# Mutating a nanobody against a WGR domain-containing protein

The target, a WGR domain-containing protein from Chromatiaceae: MYRWINDENGRHYQVILTQDLFGTWTLIASWGARDSRHGGAKRTSLPSREAGLARLKEIDRRRRRNGYRLVRGKLPDAESADS

The starting nanobody: QVQLQESGGGLVQAGGSLTLSCAVSGLSFSRSDVGWFRQAPGKEREFVAAIRSSGRRRYYTDSVKGRFTISRDNAKNTVFLQMNSLKPEDTAVYYCAALEPVKENSPGDEEYNLYWGQGTQVTVSS

Predicted structure:
């Protein structure tokens, strides 16, 4: 599970990358505002785990650009400083 | 205006039973999946049970299987959680949640509105 929070506006965003009953890689996203009872969710099927990880990296870049910070989960990092 | 109203919570002794209700209005109930979540003090909210819009598929977390039963009545726009053989570990605020499809969903790219109720307290004394 991956979770981002924007402290300035109280919004949050969560993602799970998992396989369904048929082995299809699926990205399940949800979002809302802190203390709001209305939010959204999205389910996206993906052709592979690698496509899911690439989508996660894209999500992280976009969330951080929009003022979110990652507070749960570790992104797979092919560009790690240790490489 | 979407509303989810939980009811049926209260204080009960261990081994007892309660039925929670979730009355839903302001959305397309027949197209919506509905679930129950719970949150104990100092813990994260956790999944309990869910029922698909068709009423044919039901899901339970392992700790409640065989004790809890989820059902829906589309004529009343209501989802029920029958809780039997209650344990102190079931003590929590129980929340109803609904996933309503936002618009025509494409295969592999499905979007939903997610709505939460205010919660109802269930306390199981030993």
């Amino acid at each position: 599970m991956y979770r981002w929070i924007n402290d300035e506006n109280g919004r949050h965003y969560q993602v799970i990358l998992t396989q369904d009953l048929f082995g299809t890689w699926t990205l399940i996203a949800s979002w809302g505002a802190r203390d709001s009872r209305h939010g959204g969710a999205k389910r996206t099927s993906l052709p592979s785990r690698e496509a899911g990880l690439a989508r996660l990296k894209e999500i992280d870049r976009r969330r951080r650009r929009n003022g979110y910070r990652l507070v749960r989960g570790k992104l797979p990092d092919a560009e790690s400083a240790d490489s | 205006q979407v509303q989810l109203q939980e009811s049926g919570g209260g204080l009960v002794q261990a081994g007892g039973s309660l039925t929670l209700s979730c009355a839903v209005s302001g959305l397309s109930f027949s197209r919506s999946d509905v679930g129950w979540f719970r949150q104990a003090p100092g813990k994260e909210r956790e999944f309990v049970a869910a029922i698909r819009s068709s009423g044919r598929r039901r899901y339970y977390t392992d700790s409640v299987k065989g004790r809890f039963t989820i059902s829906r009545d589309n004529a009343k726009n209501t989802v029920f959680l029958q809780m039997n053989s209650l344990k102190p570990e079931d003590t929590a605020v129980y929340y109803c949640a609904a996933l309503e499809p936002v618009k025509e969903n494409s295969p592999g790219d499905e979007e939903y509105n997610l709505y939460w109720g205010q919660g109802t307290q269930v306390t199981v004394s030993s």

Residues are numbered sequentially along each chain, rather than by an antibody scheme, and belong to the nanobody unless marked as the target's. No binding was measured; every structure and effect described here is a computer prediction.

The site centred on target residues Arg37 to Ser45, a loop running into a strand. The nanobody's CDR3 lay alongside, with Gly108, Glu110, Tyr112 and Leu114 making backbone hydrogen bonds to target Ser45, Arg43, Ala41 and Gly39, respectively. Framework Trp116 continued the pairing at target Arg37.

## 1. Glu111 to Asp

Changing Glu111 to Asp in CDR3 was predicted to be very harmful. The glutamate had rested against target Lys42, and with aspartate no reliable binding pose emerged. Both are acidic, so the loss of one methylene, and hence of reach, probably mattered.

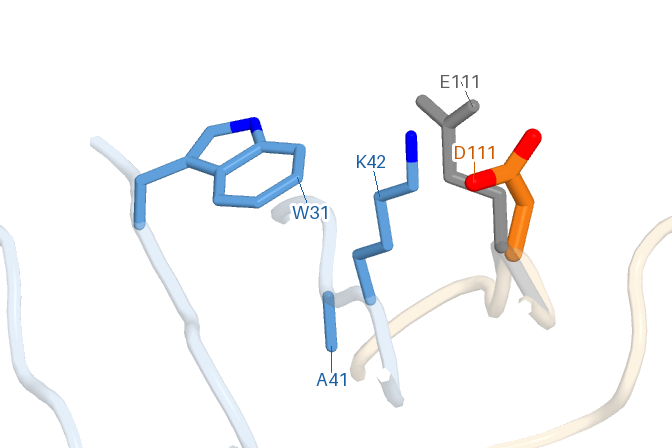
Glu111 to Asp near target Trp31, Ala41 and Lys42, with the old side chain gray, the new one orange and target residues blue. The close-ups each come from a single predicted structure, whose polar contacts are dashed; the text follows the consensus of the predictions, so the two can differ.

## 2. Ser28 to Thr

Ser28 to Thr, in CDR1, was predicted to be harmless but no help. Neither residue consistently touched the target, and the starting design remained the current lead.

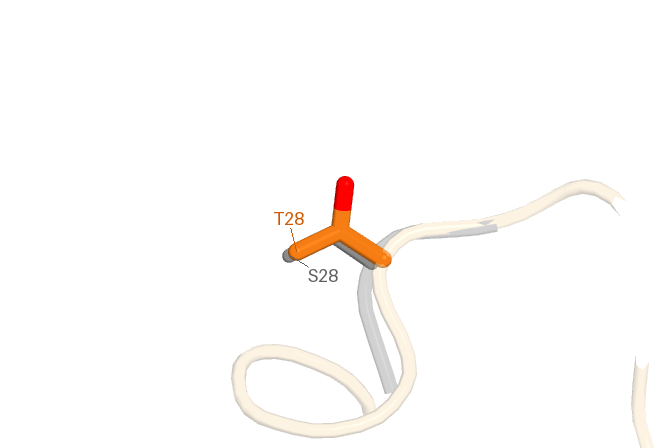
Ser28 to Thr, with no target residue near enough to draw.

## 3. Tyr112 to Phe

With Tyr112 changed to Phe, predicted affinity held level, and the mutation was set aside. The backbone bond and packing at target Ala41 survived, and the ring also met target Arg43. The hydroxyl appeared dispensable.

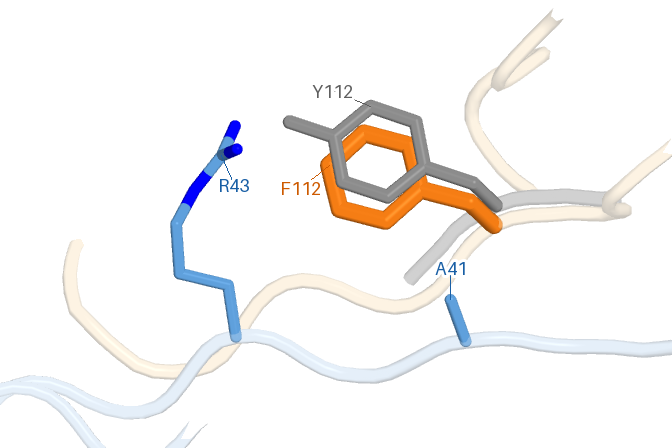
Tyr112 to Phe beside target Ala41 and Arg43.

## 4. Mutations at 111, 112, 113 and 114

Combining Glu111 to Lys, Tyr112 to Phe, Asn113 to Tyr and Leu114 to Lys ranked far lower. The complex could not be modelled with confidence. Lys111 may have been repelled by target Lys42, but the design also replaced Asn113, which had hydrogen-bonded to target His38, and Leu114, which had covered target Gly39 and Gly40. Only Phe112 had been tested alone.

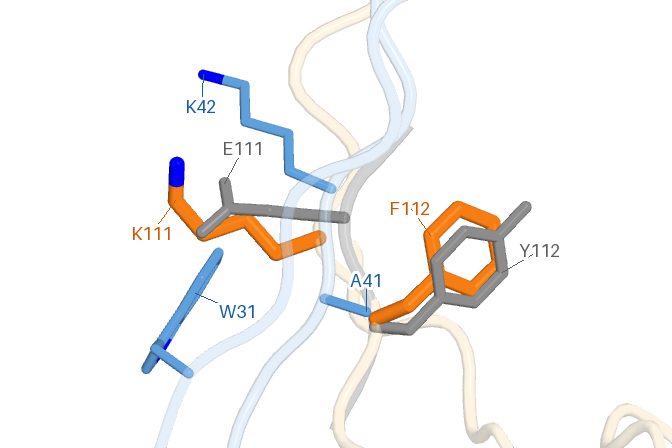
Tyr112 to Phe and Glu111 to Lys, laid onto the earlier pose near target Trp31, Ala41 and Lys42.

## 5. Tyr115 to Trp

Tyr115 to Trp, at the end of CDR3, was predicted to bind better and became the current lead. Both rings lay against target His38; the larger indole plausibly covered it more fully.

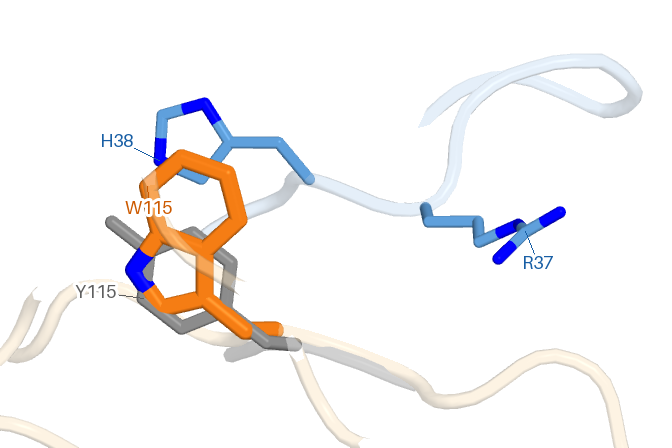
Tyr115 to Trp beside target Arg37 and His38.

## 6. Glu110 to Val

The predicted effect of Glu110 to Val was neutral, so the current lead stood. Either residue bonded to target Arg43 through the backbone, which may explain why the charge was expendable. Valine also suits an extended strand.

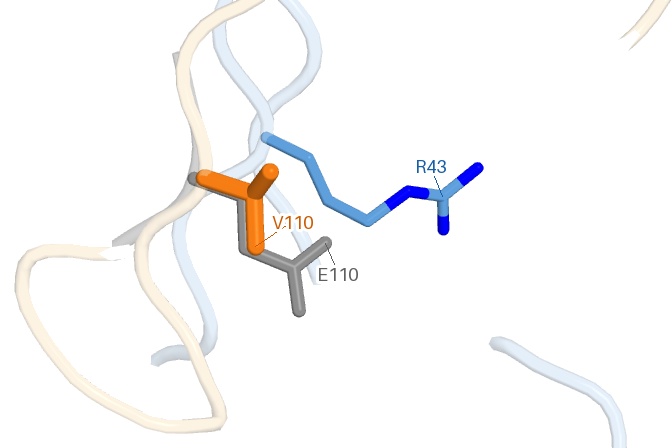
Glu110 to Val beside target Arg43.

## 7. Mutations at 108 and 109

Gly108 to Leu with Asp109 to His made predicted affinity fall sharply. No dependable pose remained. Asp109 had formed a salt bridge with target Lys42 and a hydrogen bond to target Thr44. Losing its charge could be responsible, as could crowding by leucine near target Ser45.

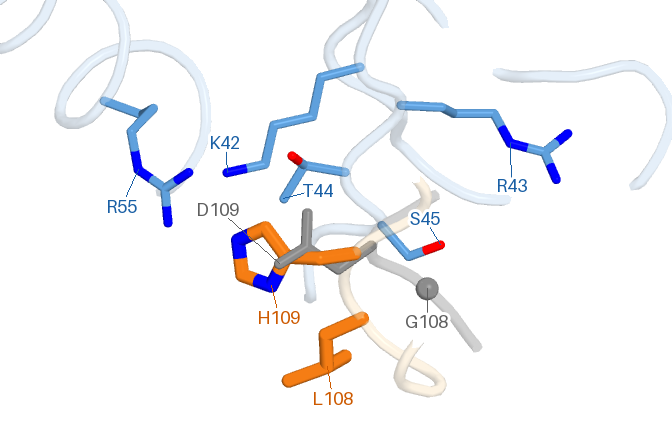
Asp109 to His and Gly108 to Leu near target Lys42, Arg43, Thr44, Ser45 and Arg55.

## 8. Mutations at 110 and 112

A design pairing Glu110 to Asp with Tyr112 to Leu was predicted to bind much worse. Its placement on the target was uncertain. Aspartate favors strands less than glutamate or valine, and leucine lacks the flat ring that had covered target Ala41. Either could have unsettled the backbone pairing.

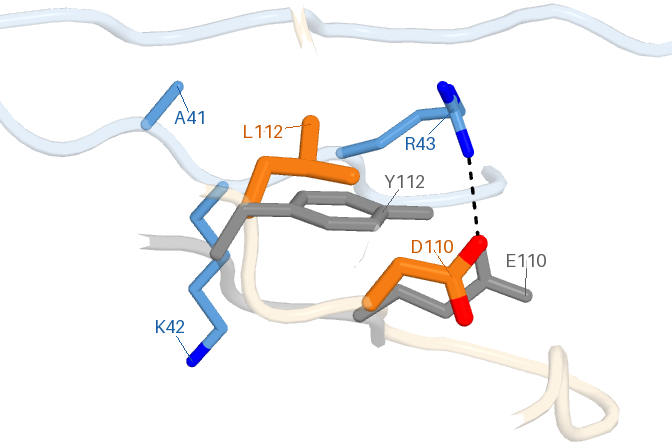
Tyr112 to Leu and Glu110 to Asp near target Ala41, Lys42 and Arg43.

## 9. Mutations at 57, 112, 113 and 115

Together, Arg57 to Trp, Tyr112 to Leu, Asn113 to Ser and Trp115 to His had a strongly negative predicted effect. No convincing pose was found. Arg57, in CDR2, had only grazed target Leu21, while the other mutations shrank side chains facing target Ala41 and His38. Those losses seem the likelier cause, though none was isolated.

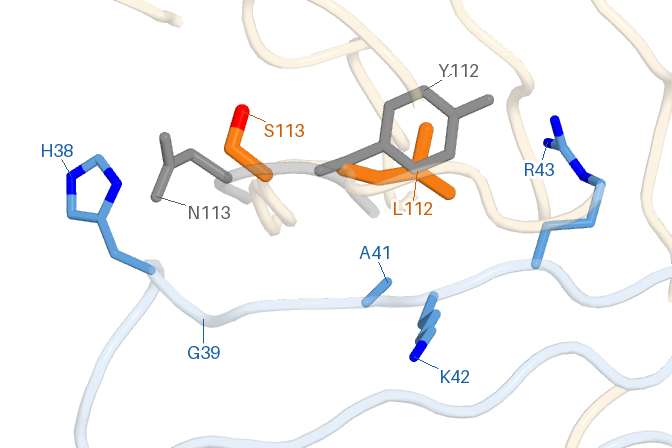
Tyr112 to Leu and Asn113 to Ser near target residues His38 to Arg43.

## 10. Mutations at 108 and 110

Gly108 to Asn with Glu110 to Val ranked lower than the current lead. The backbone bonds to target Ser45 and Arg43 persisted, and Asn108 added packing on that serine, so the contacts did not explain the decline. Since Val110 alone had been neutral, suspicion fell on Asn108 or the combination.

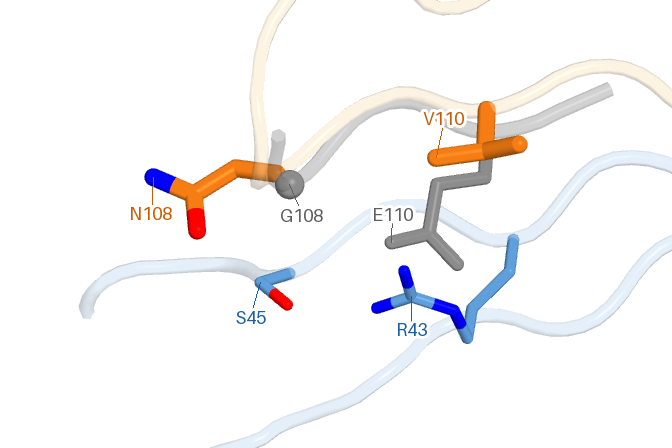
Gly108 to Asn and Glu110 to Val beside target Arg43 and Ser45.

## 11. Mutations at 108, 109, 110 and 112

Predicted affinity rose when Gly108 to Asn, Asp109 to Glu, Glu110 to Val and Tyr112 to Phe were combined, and this design became the current lead. The backbone bonds held. Glu109 leaned on target Lys42, replacing the aspartate's salt bridge and hydrogen bond.

Target Arg43 gained packing from Phe112 and Arg52, plus a salt bridge from Asp33. Framework Phe47 met target Ile16, while Glu44 lost its salt bridge to target Arg72. Adding Glu109 and Phe112 had thus reversed the result of design 10, perhaps by subtly reseating the nanobody, but neither earned individual credit.

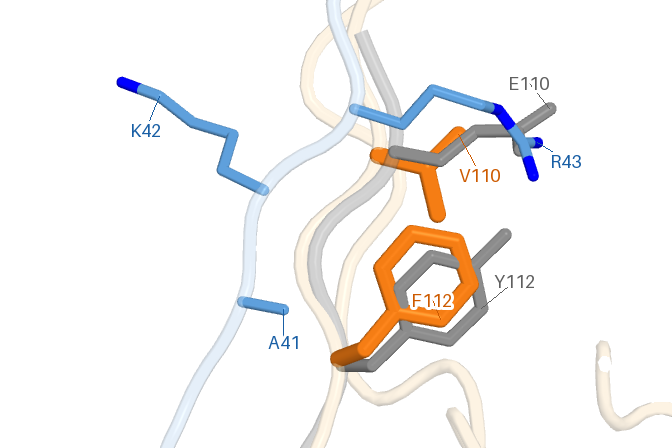
Tyr112 to Phe and Glu110 to Val near target Ala41, Lys42 and Arg43.

## 12. Mutations at 52, 111, 113 and 114

The set of Arg52 to Gly, Glu111 to Ile, Asn113 to Ser and Leu114 to Lys was predicted to be severely harmful. It gave no trustworthy pose. The replaced side chains had met target Arg43, Lys42, His38 and the Gly39–Gly40 stretch, respectively, so blame could not be assigned. As in design 4, a charged lysine seemed ill suited to covering those glycines.

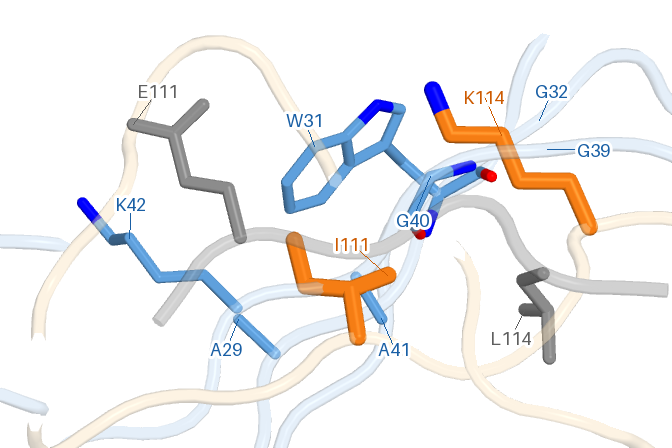
Leu114 to Lys and Glu111 to Ile, laid onto the earlier pose near target Trp31, Gly39, Gly40, Ala41 and Lys42.

## 13. Mutations at 34 and 105

Val34 to Met in CDR1, with Asn105 to Ile in CDR3, ranked higher and became the current lead. Neither original residue had a stable target contact; Met34 still had none, and Ile105 merely brushed target Lys42. These contacts hardly explained the gain, which may have come from changes in loop shape.

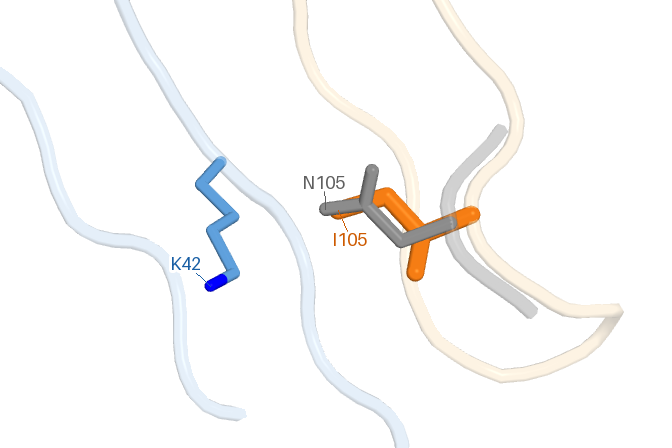
Asn105 to Ile near target Lys42.

## 14. Arg57 to Lys

Arg57 to Lys was predicted to bind worse. In the current lead, this arginine lay against target Asp20 and Phe22, forming a salt bridge with the former and a hydrogen bond to target Thr24. Lysine kept all but the hydrogen bond. Nearby, Arg58 lost its backbone bond to target Leu21, and Tyr59 lost contact with target Thr26. Arginine's branched tip apparently organized this patch in a way that charge alone could not.

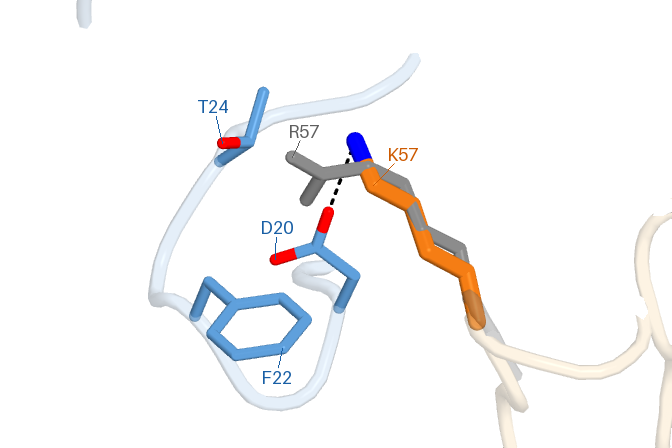
Arg57 to Lys beside target Asp20, Phe22 and Thr24.

## 15. Trp115 to Tyr

Reverting Trp115 to Tyr had a negative predicted effect. Tyrosine still touched target His38, but the hydrogen bonds from Asn113 to that histidine and from Tyr59 to target Thr26 disappeared. As design 5 had suggested, the larger ring seemed to fit better.

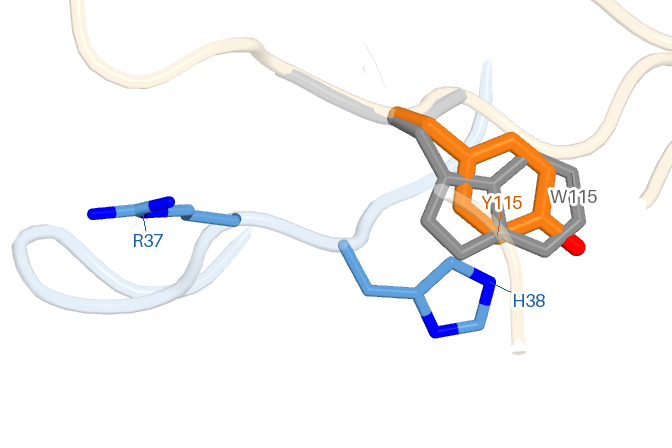
Trp115 to Tyr beside target Arg37 and His38.

## 16. Arg52 to Tyr

With Arg52 changed to Tyr in CDR2, predicted affinity fell steeply. Arg52 had packed against target Arg43 despite their like charges, whereas tyrosine scarcely reached it. Glu109 gained contact with target Thr44, but Phe37 left target Ile16, and Arg57 and Arg58 lost their hydrogen bonds to target Thr24 and Leu21. Arginines can stack, and that packing may have outweighed the repulsion.

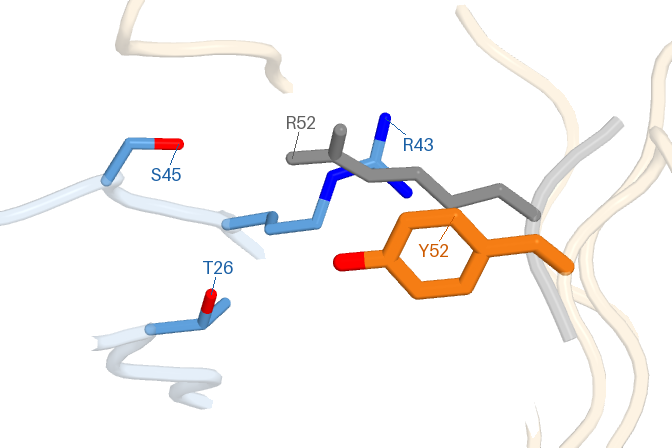
Arg52 to Tyr near target Thr26, Arg43 and Ser45.

## The resulting nanobody

Design 13 was best overall, ranking far higher than the start with a confidently predicted interface. It carried Met34, Ile105, Asn108, Glu109, Val110, Phe112 and Trp115.

Its sequence: QVQLQESGGGLVQAGGSLTLSCAVSGLSFSRSDMGWFRQAPGKEREFVAAIRSSGRRRYYTDSVKGRFTISRDNAKNTVFLQMNSLKPEDTAVYYCAALEPVKEISPNEVEFNLWWGQGTQVTVSS

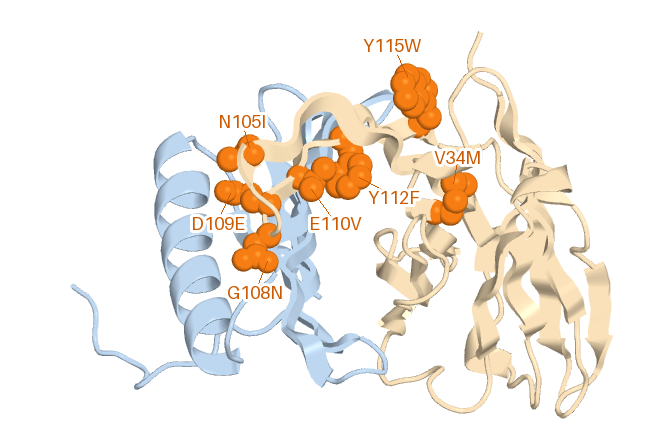
The final complex, with the target pale blue, the nanobody pale orange and mutated side chains as orange spheres.

## What this target wants

The predictions favor a CDR3 paired backbone to backbone with target Arg37 to Ser45. Along it, they favor glutamate at 111 and an acid at 109 facing target Lys42, an aromatic ring at 112 over target Ala41, and tryptophan at 115 against target His38. Asn113 and Leu114 look worth keeping, though they were only changed in groups. Position 110 accepts glutamate or valine.

Outside CDR3, the predictions favor Arg52 against target Arg43, with Asp33 supplying a countercharge, and Arg57 reaching target Asp20 and Thr24. They argue against shortening Glu111, substituting Tyr at 52 or Lys at 57, and replacing several of the central CDR3 contacts at once with dissimilar side chains.